A nanobody against the Tetrahymena dynein light chain Tctex-type 1

A tryptophan, the only one in the target sequence, sits on a helix at this site on dynein light chain Tctex-type 1 from Tetrahymena thermophila. Polar and charged side chains surround it, and a second helix and a loop complete the surface. Every structure and binding effect described here is calculated, and none has been measured.

Target sequence: MGDTDKEYISEEVQKAIDDSVKQVFGIKDDSSQVTITYNKDKVNLWTQQIIDYTIRGLNKLGKHFKYCVTAILQQTNHAGISVQITAYQDTNTDGSLIQCYEINDIYAIVSVFAMAV

Starting nanobody: QVQLQESGGGLVQAGGSLKLSCTASGLTLDDYYMGWFRQIARKKREFVASISLGGSYTNYLDSVKGRFIISRDDAKNTLYLQMNSLKPEDTAVYYCAAAKGVGGDLELEDVDYWGQGTQVTVSS

Modelled complex:
Amino acid sequence: MGDTDKEYISEEVQKAIDDSVKQVFGIKDDSSQVTITYNKDKVNLWTQQIIDYTIRGLNKLGKHFKYCVTAILQQTNHAGISVQITAYQDTNTDGSLIQCYEINDIYAIVSVFAMAV
Amino acid sequence: QVQLQESGGGLVQAGGSLKLSCTASGLTLDDYYMGWFRQIARKKREFVASISLGGSYTNYLDSVKGRFIISRDDAKNTLYLQMNSLKPEDTAVYYCAAAKGVGGDLELEDVDYWGQGTQVTVSS
Repeated sequence: MGDTDKEYISEEVQKAIDDSVKQVFGIKDDSSQVTITYNKDKVNLWTQQIIDYTIRGLNKLGKHFKYCVTAILQQTNHAGISVQITAYQDTNTDGSLIQCYEINDIYAIVSVFAMAV
Repeated sequence: QVQLQESGGGLVQAGGSLKLSCTASGLTLDDYYMGWFRQIARKKREFVASISLGGSYTNYLDSVKGRFIISRDDAKNTLYLQMNSLKPEDTAVYYCAAAKGVGGDLELEDVDYWGQGTQVTVSS
């Protein structure tokens, strides 16, 4: 198989998610003081931006995938949450990844489905 | 070195149009949240418009909404502001702004790099 532009590589997907989350929450380096906290008036925009930036980063890879990206932002609490993803389509070519982040009192869960086309 | 250079300013009659450009060097524009601010002499710098990475979210000062259109061409490393139906109160120095690590709306304190400014004068 000489077509690496159809190869699912989880590290590339993880980087696209990481960069997007860092961009939205103002994380510039490991010494930065992130001041963002959960804000019900802004979380819808932040969630949309994480998704948009993740899709943009994935598309820059130039690979032959269709992507479905989801994001959940939750204010941290004792209620708990369980999030699951599955990739049933074609396990030989397709992939999925879920990443979880805790930034101050925000718990962010971002998932990507990548379906080779 | 990072440099943002505005152009396209000038003198225009009320009701007229101008298109401002901001060309970047030393940075890749498509990694930045971009915006335009303006400053009238002896007044604080005022937000005019912003456009997120990829262009999916735009925001405008209420008084320019419907008259100004922000856009970006990341392939040309250039930010634009189309200004229509200009009014004398739009007279100001317009500054290009670039910021990283911004979610939501672009704020003055978020800006990492500023341009040198271009004068827009709208005569009555």

Numbering runs sequentially along each chain, without an antibody scheme, and substitutions are always in the binder. At the start, binder D30 and D31 in CDR1 and framework D74 form salt bridges with the target's R56 and K60. CDR2 lies along the target helix from L45 to Y53. The backbone of CDR3 residues 100 to 104 hydrogen-bonds to target Q23, V24, K28 and Q49, while binder D112 pairs with target K28. Each step is made on the running best and compared with it.

The first step, G101D/G103Y/G104N/D112Y, is predicted to impair binding. It replaces three CDR3 glycines whose backbones bond to target Q23, V24 and Q49, and removes the charge that pairs with target K28. The variant cannot be placed reliably, so its new contacts are unknown and no single substitution can be blamed.

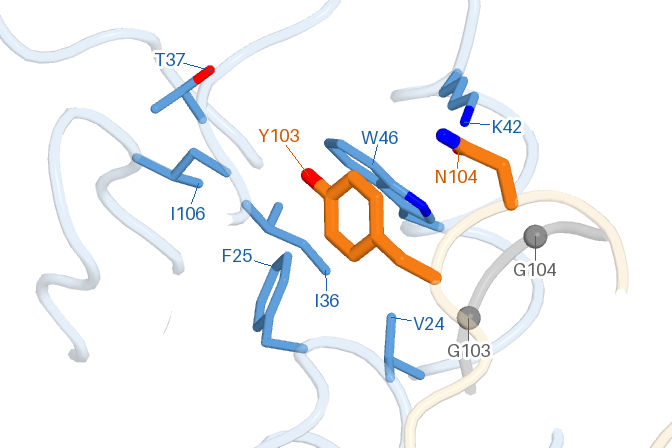
G103Y and G104N overlaid on the earlier pose near target V24, F25, K42 and W46, with old side chains gray, new ones orange and target residues blue. Throughout, dashed lines are the polar contacts of just the one model drawn; the text goes by what most predictions agree on, which may be fewer bonds.

G103N alone is also expected to hurt. The glycine shares a backbone hydrogen bond with target V24, and the asparagine variant has no dependable pose. Asparagine may disturb that close approach without supplying a useful contact in return.

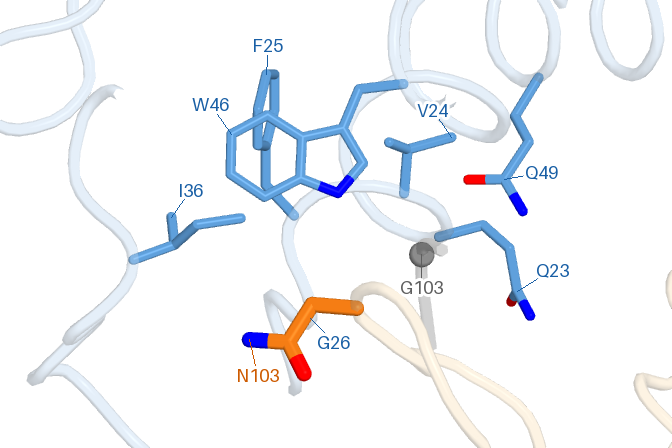
G103N with target Q23, V24, F25 and W46.

With Y33R/S56Y/G104I/D112G, predicted binding is reduced. Binder Y33 only grazes target Q49 and Y53, but S56, G104 and D112 make polar contacts with target D52, Q49 and K28, respectively. All three are put at risk together, and the model finds no convincing arrangement. The starting design remains the running best.

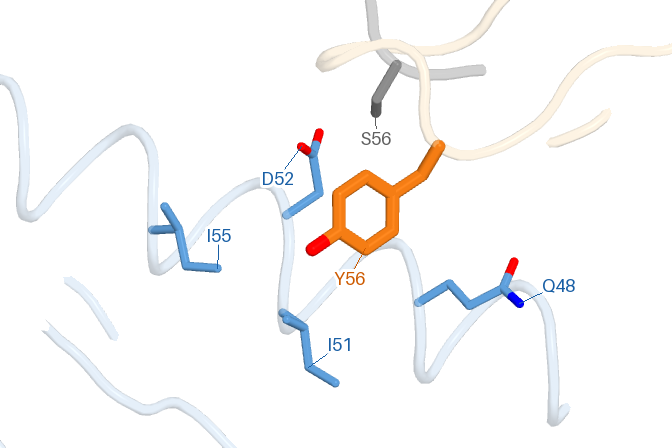
S56Y with target Q48, I51, D52 and I55.

L53I/S56K/G101Y/G103D is predicted to improve binding and becomes the running best. In CDR3, the backbone bond from G101 to target Q23 gives way to a tyrosine lying across target K22, Q23, G26, I27 and K28. Binder D103 trades the glycine's bond to target V24 for packing against F25 and I36 and a backbone hydrogen bond to W46.

In CDR2, I53 keeps the leucine's contact with target Y53 and exchanges Q23 for R56. K56 only brushes target D52, where serine made a hydrogen bond, and binder Y57 gains contact with target Q49. Backbone bonds from binder D30, K100 and G104 are lost. Broader packing plausibly outweighs these losses, though the credit belongs to the four substitutions together.

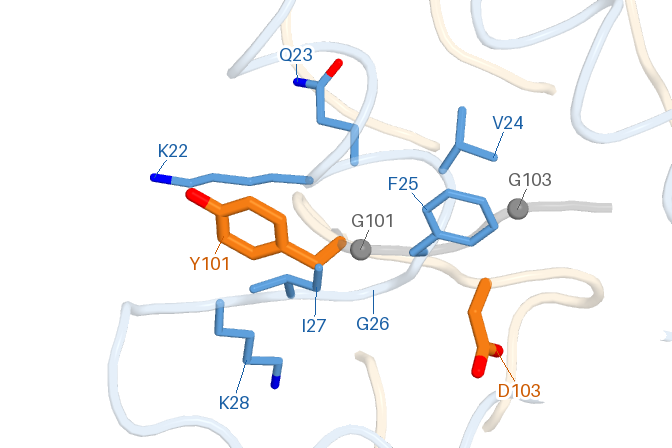
G101Y and G103D beside the target stretch from K22 to K28.

D30Y/Y57F/Y101F/D112G is strongly disfavored by the calculation. It removes the acids paired with target K60 and K28, along with the hydroxyls of the tyrosines lying on target L45 and Q49 and on the K22 to K28 stretch. No trustworthy pose remains, and the effects of the charges and hydroxyls cannot be separated.

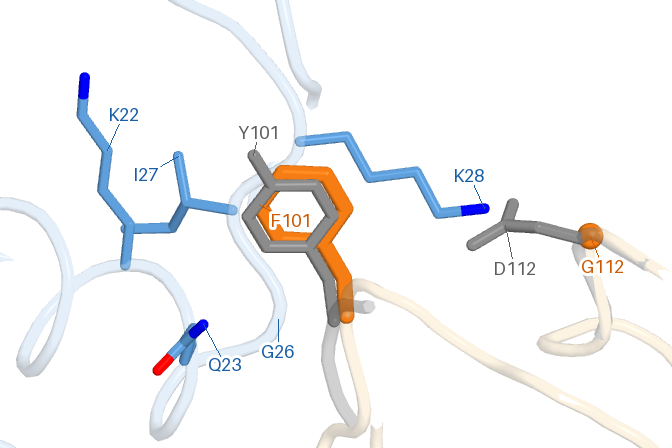
Y101F and D112G overlaid on the earlier pose, with target K22, Q23, G26, I27 and K28.

Y57W is expected to help, and it is carried forward. The tyrosine covers target L45 and Q49, and the tryptophan keeps both while reaching Q48 and D52, although binder I53 loses its packing against target R56. The larger ring probably suits this helix face because it can cover both the leucine and the carbon portions of the polar side chains nearby.

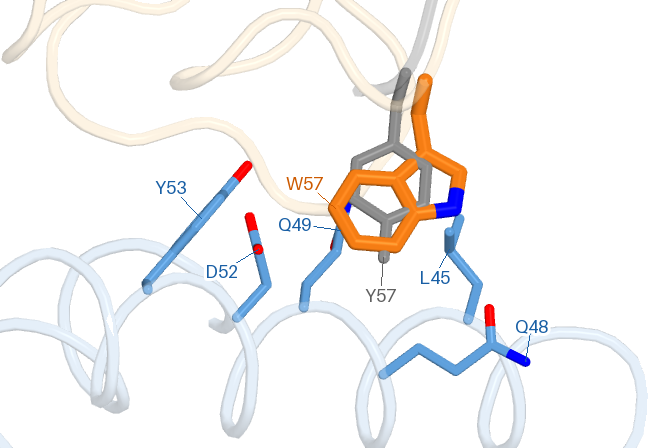
Y57W with target L45, Q48, Q49, D52 and Y53.

Predicted binding is sharply reduced by S52M. This CDR2 serine makes only glancing contact with target Y53, yet methionine leaves the complex without a reliable pose. A residue that touches little may still have little room around it.

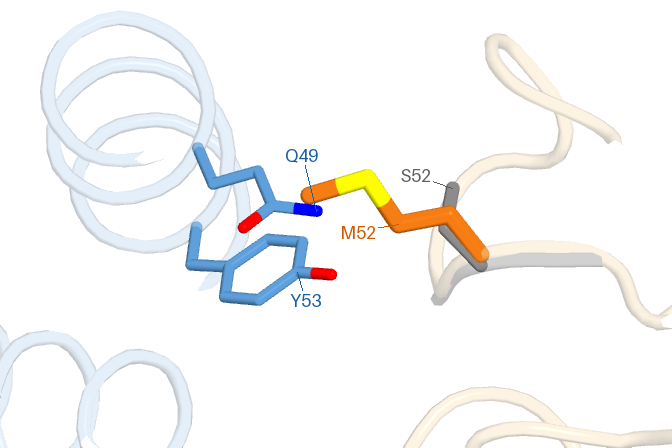
S52M overlaid on the earlier pose, with target Q49 and Y53.

I53M is predicted to impair binding severely. Isoleucine rests against target Y53, while the methionine variant cannot be positioned with confidence. Both side chains are hydrophobic, so the difference may lie in a compact, branched shape against a flexible one, but the contacts do not settle this.

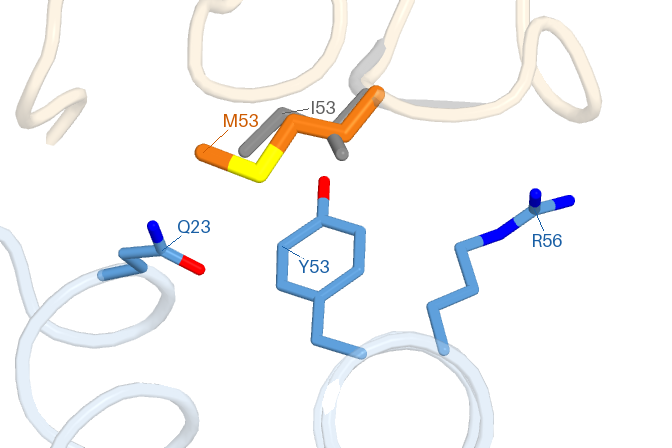
I53M overlaid on the earlier pose, with target Q23, Y53 and R56.

The calculation strongly disfavors G54D. The CDR2 glycine lies at the edge of contact with target R56, which might seem to invite an acid, but no credible pose emerges. Target D52 is also close and could repel the aspartate, or the loop may need glycine's backbone freedom.

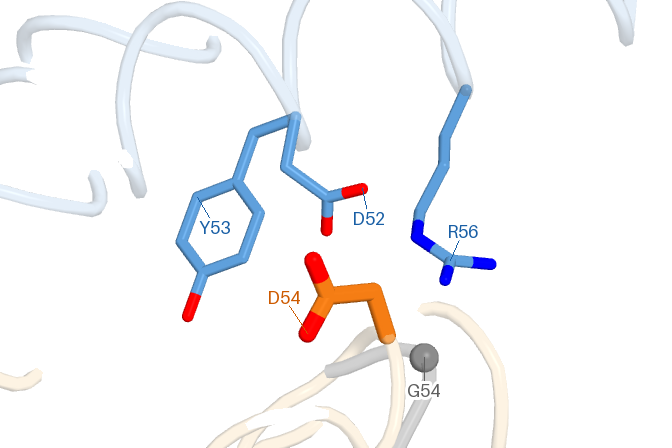
G54D overlaid on the earlier pose, with target D52, Y53 and R56.

G104A is expected to hurt considerably. The glycine only skims target L45, yet one added methyl group leaves the pose uncertain. Tight space or a CDR3 bend that requires glycine could explain this, and either would fit the earlier variants with asparagine or isoleucine here.

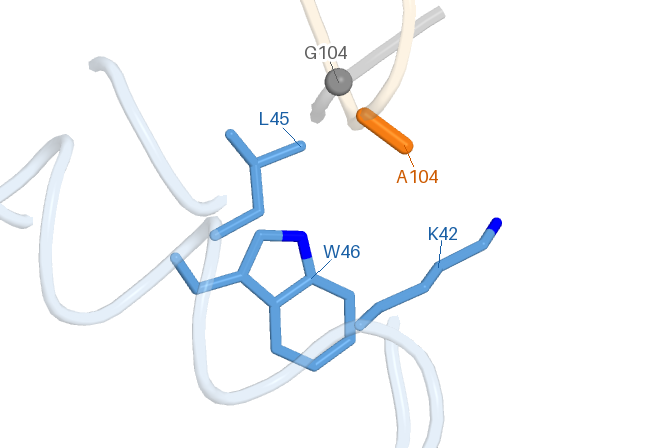
G104A with target K42, L45 and W46.

For Y33E/I53M/Y101W/D112W, predicted binding is reduced. Binder W101 covers the same target residues as tyrosine and adds hydrogen bonds to Q23 and the backbone of I27. M53 packs against target Q23 as well as Y53, so methionine can fit in this setting, and binder D30 regains its backbone bond to target R56. However, E33 and W112 lose the light contacts their predecessors made with target Q49, Y53 and K28. More contacts do not guarantee a better prediction, and these do not reveal which substitution is costly.

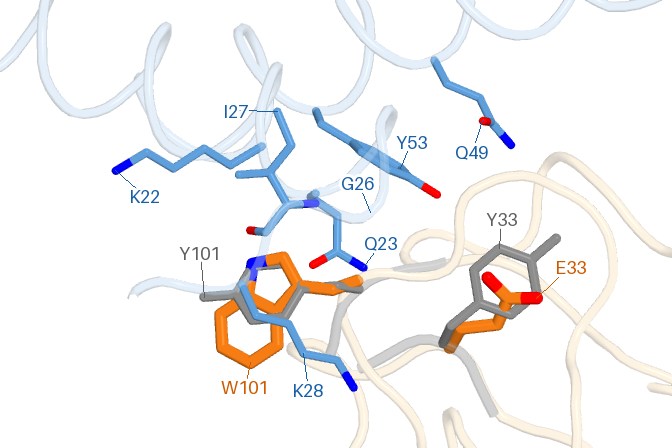
Y101W and Y33E with target K22, Q23, G26, I27, K28, Q49 and Y53.

Y101R is predicted to impair binding greatly. The ring spanning target K22 to K28 is replaced by a flexible, positive side chain, and the model no longer settles on a pose. Lost ring packing and repulsion from those two lysines are both plausible causes.

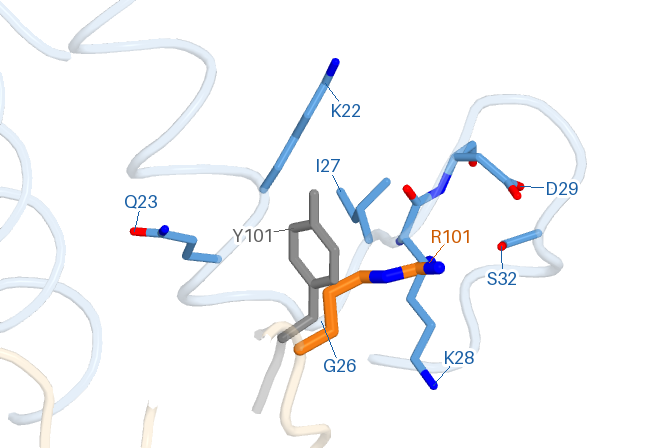
Y101R overlaid on the earlier pose, with target K22, Q23, K28 and D29.

T28A is favored by the calculation and joins the running best. Neither threonine nor alanine at this CDR1 position touches the target consistently. Elsewhere, binder D103 gains a salt bridge with target K42. Any benefit is presumably indirect, and the contacts do not explain how it arises.

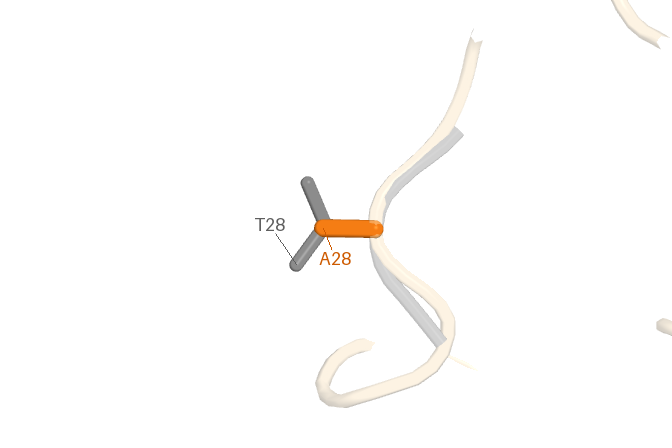
T28A, with no target residue close enough to be drawn.

With I53P/K56Y/W57Y/D103G, predicted binding falls steeply. In the running best, I53 rests on target Y53, K56 now forms a salt bridge with target D52, and W57 covers the adjoining helix surface. Binder D103 engages target F25, K42 and W46. Changing all four removes two charge pairs, shrinks a ring and constrains CDR2 with proline. No reliable pose is found, and the loss cannot be apportioned.

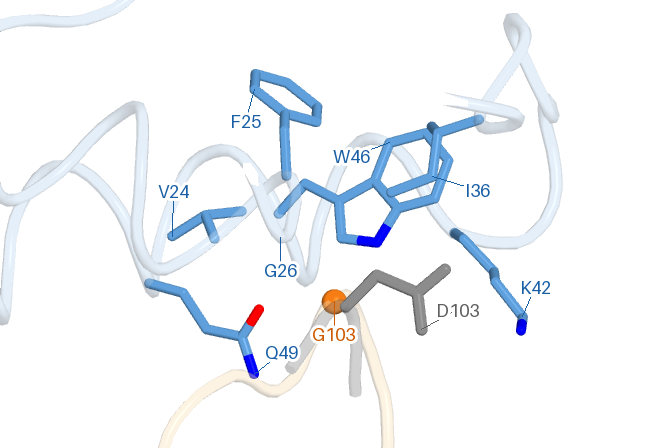
D103G with target V24, F25, I36, K42 and W46.

G104A, now in the design carrying A28, is again strongly disfavored by the calculation. The glycine still has only marginal contact with target L45, and alanine again gives no dependable pose. The apparent need for glycine survives the change in CDR1.

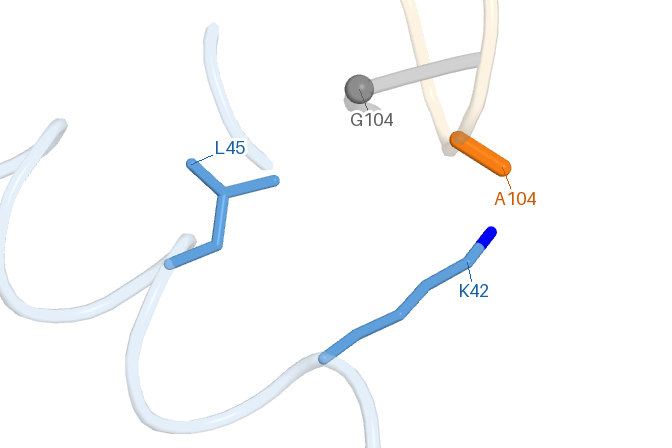
G104A overlaid on the earlier pose, with target K42 and L45.

S52M on the same background is expected to hurt badly, as before. Serine lightly touches target Q49 and Y53, and the methionine variant has no well-defined placement. The repeat supports the inference that this position has little room for a long side chain.

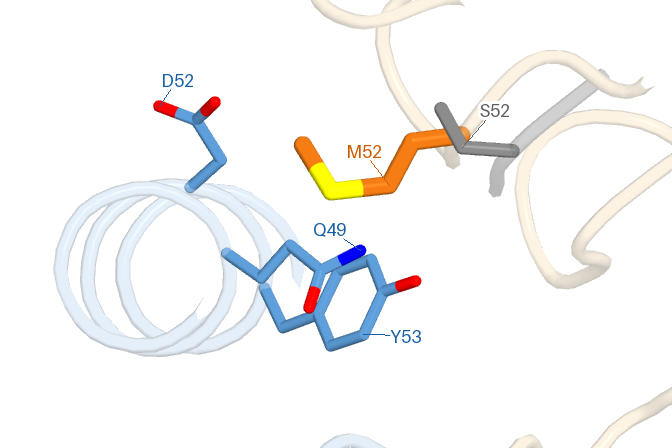
S52M with target Q49, D52 and Y53.

The best design overall carries T28A/L53I/S56K/Y57W/G101Y/G103D. Its predicted binding is much improved over the start, although confidence in the modelled interface is only moderate.

Final nanobody: QVQLQESGGGLVQAGGSLKLSCTASGLALDDYYMGWFRQIARKKREFVASISIGGKWTNYLDSVKGRFIISRDDAKNTLYLQMNSLKPEDTAVYYCAAAKYVDGDLELEDVDYWGQGTQVTVSS

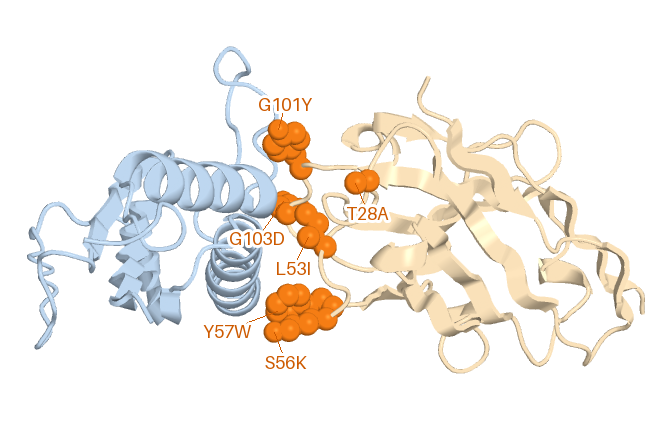
The whole final complex, with the target pale blue, the binder pale orange and the side chains that differ from the start as orange spheres.

The predictions favor two aromatic side chains on the binder: tryptophan at 57 over target L45, Q48, Q49 and D52, and tyrosine at 101 across the K22 to K28 stretch. Binder I53 adds compact packing on target Y53, and V102 holds a backbone hydrogen bond with target Q23. Binder D103 sits against target F25 and W46. Of these substitutions, only the gain from W57 is shown in isolation.

Complementary charges complete the modelled interface, with binder D30 and D31 facing target K60, D103 and D105 facing K42, D112 facing K28, and binder K56 facing target D52. Alanine is favored over threonine at binder position 28, for reasons that remain unclear. The predictions argue against methionine at 52 or 53, arginine at 101 and aspartate at 54, and against even a methyl group at 104. Binder S52, G54 and G104 make little contact, but the calculations favor leaving them small.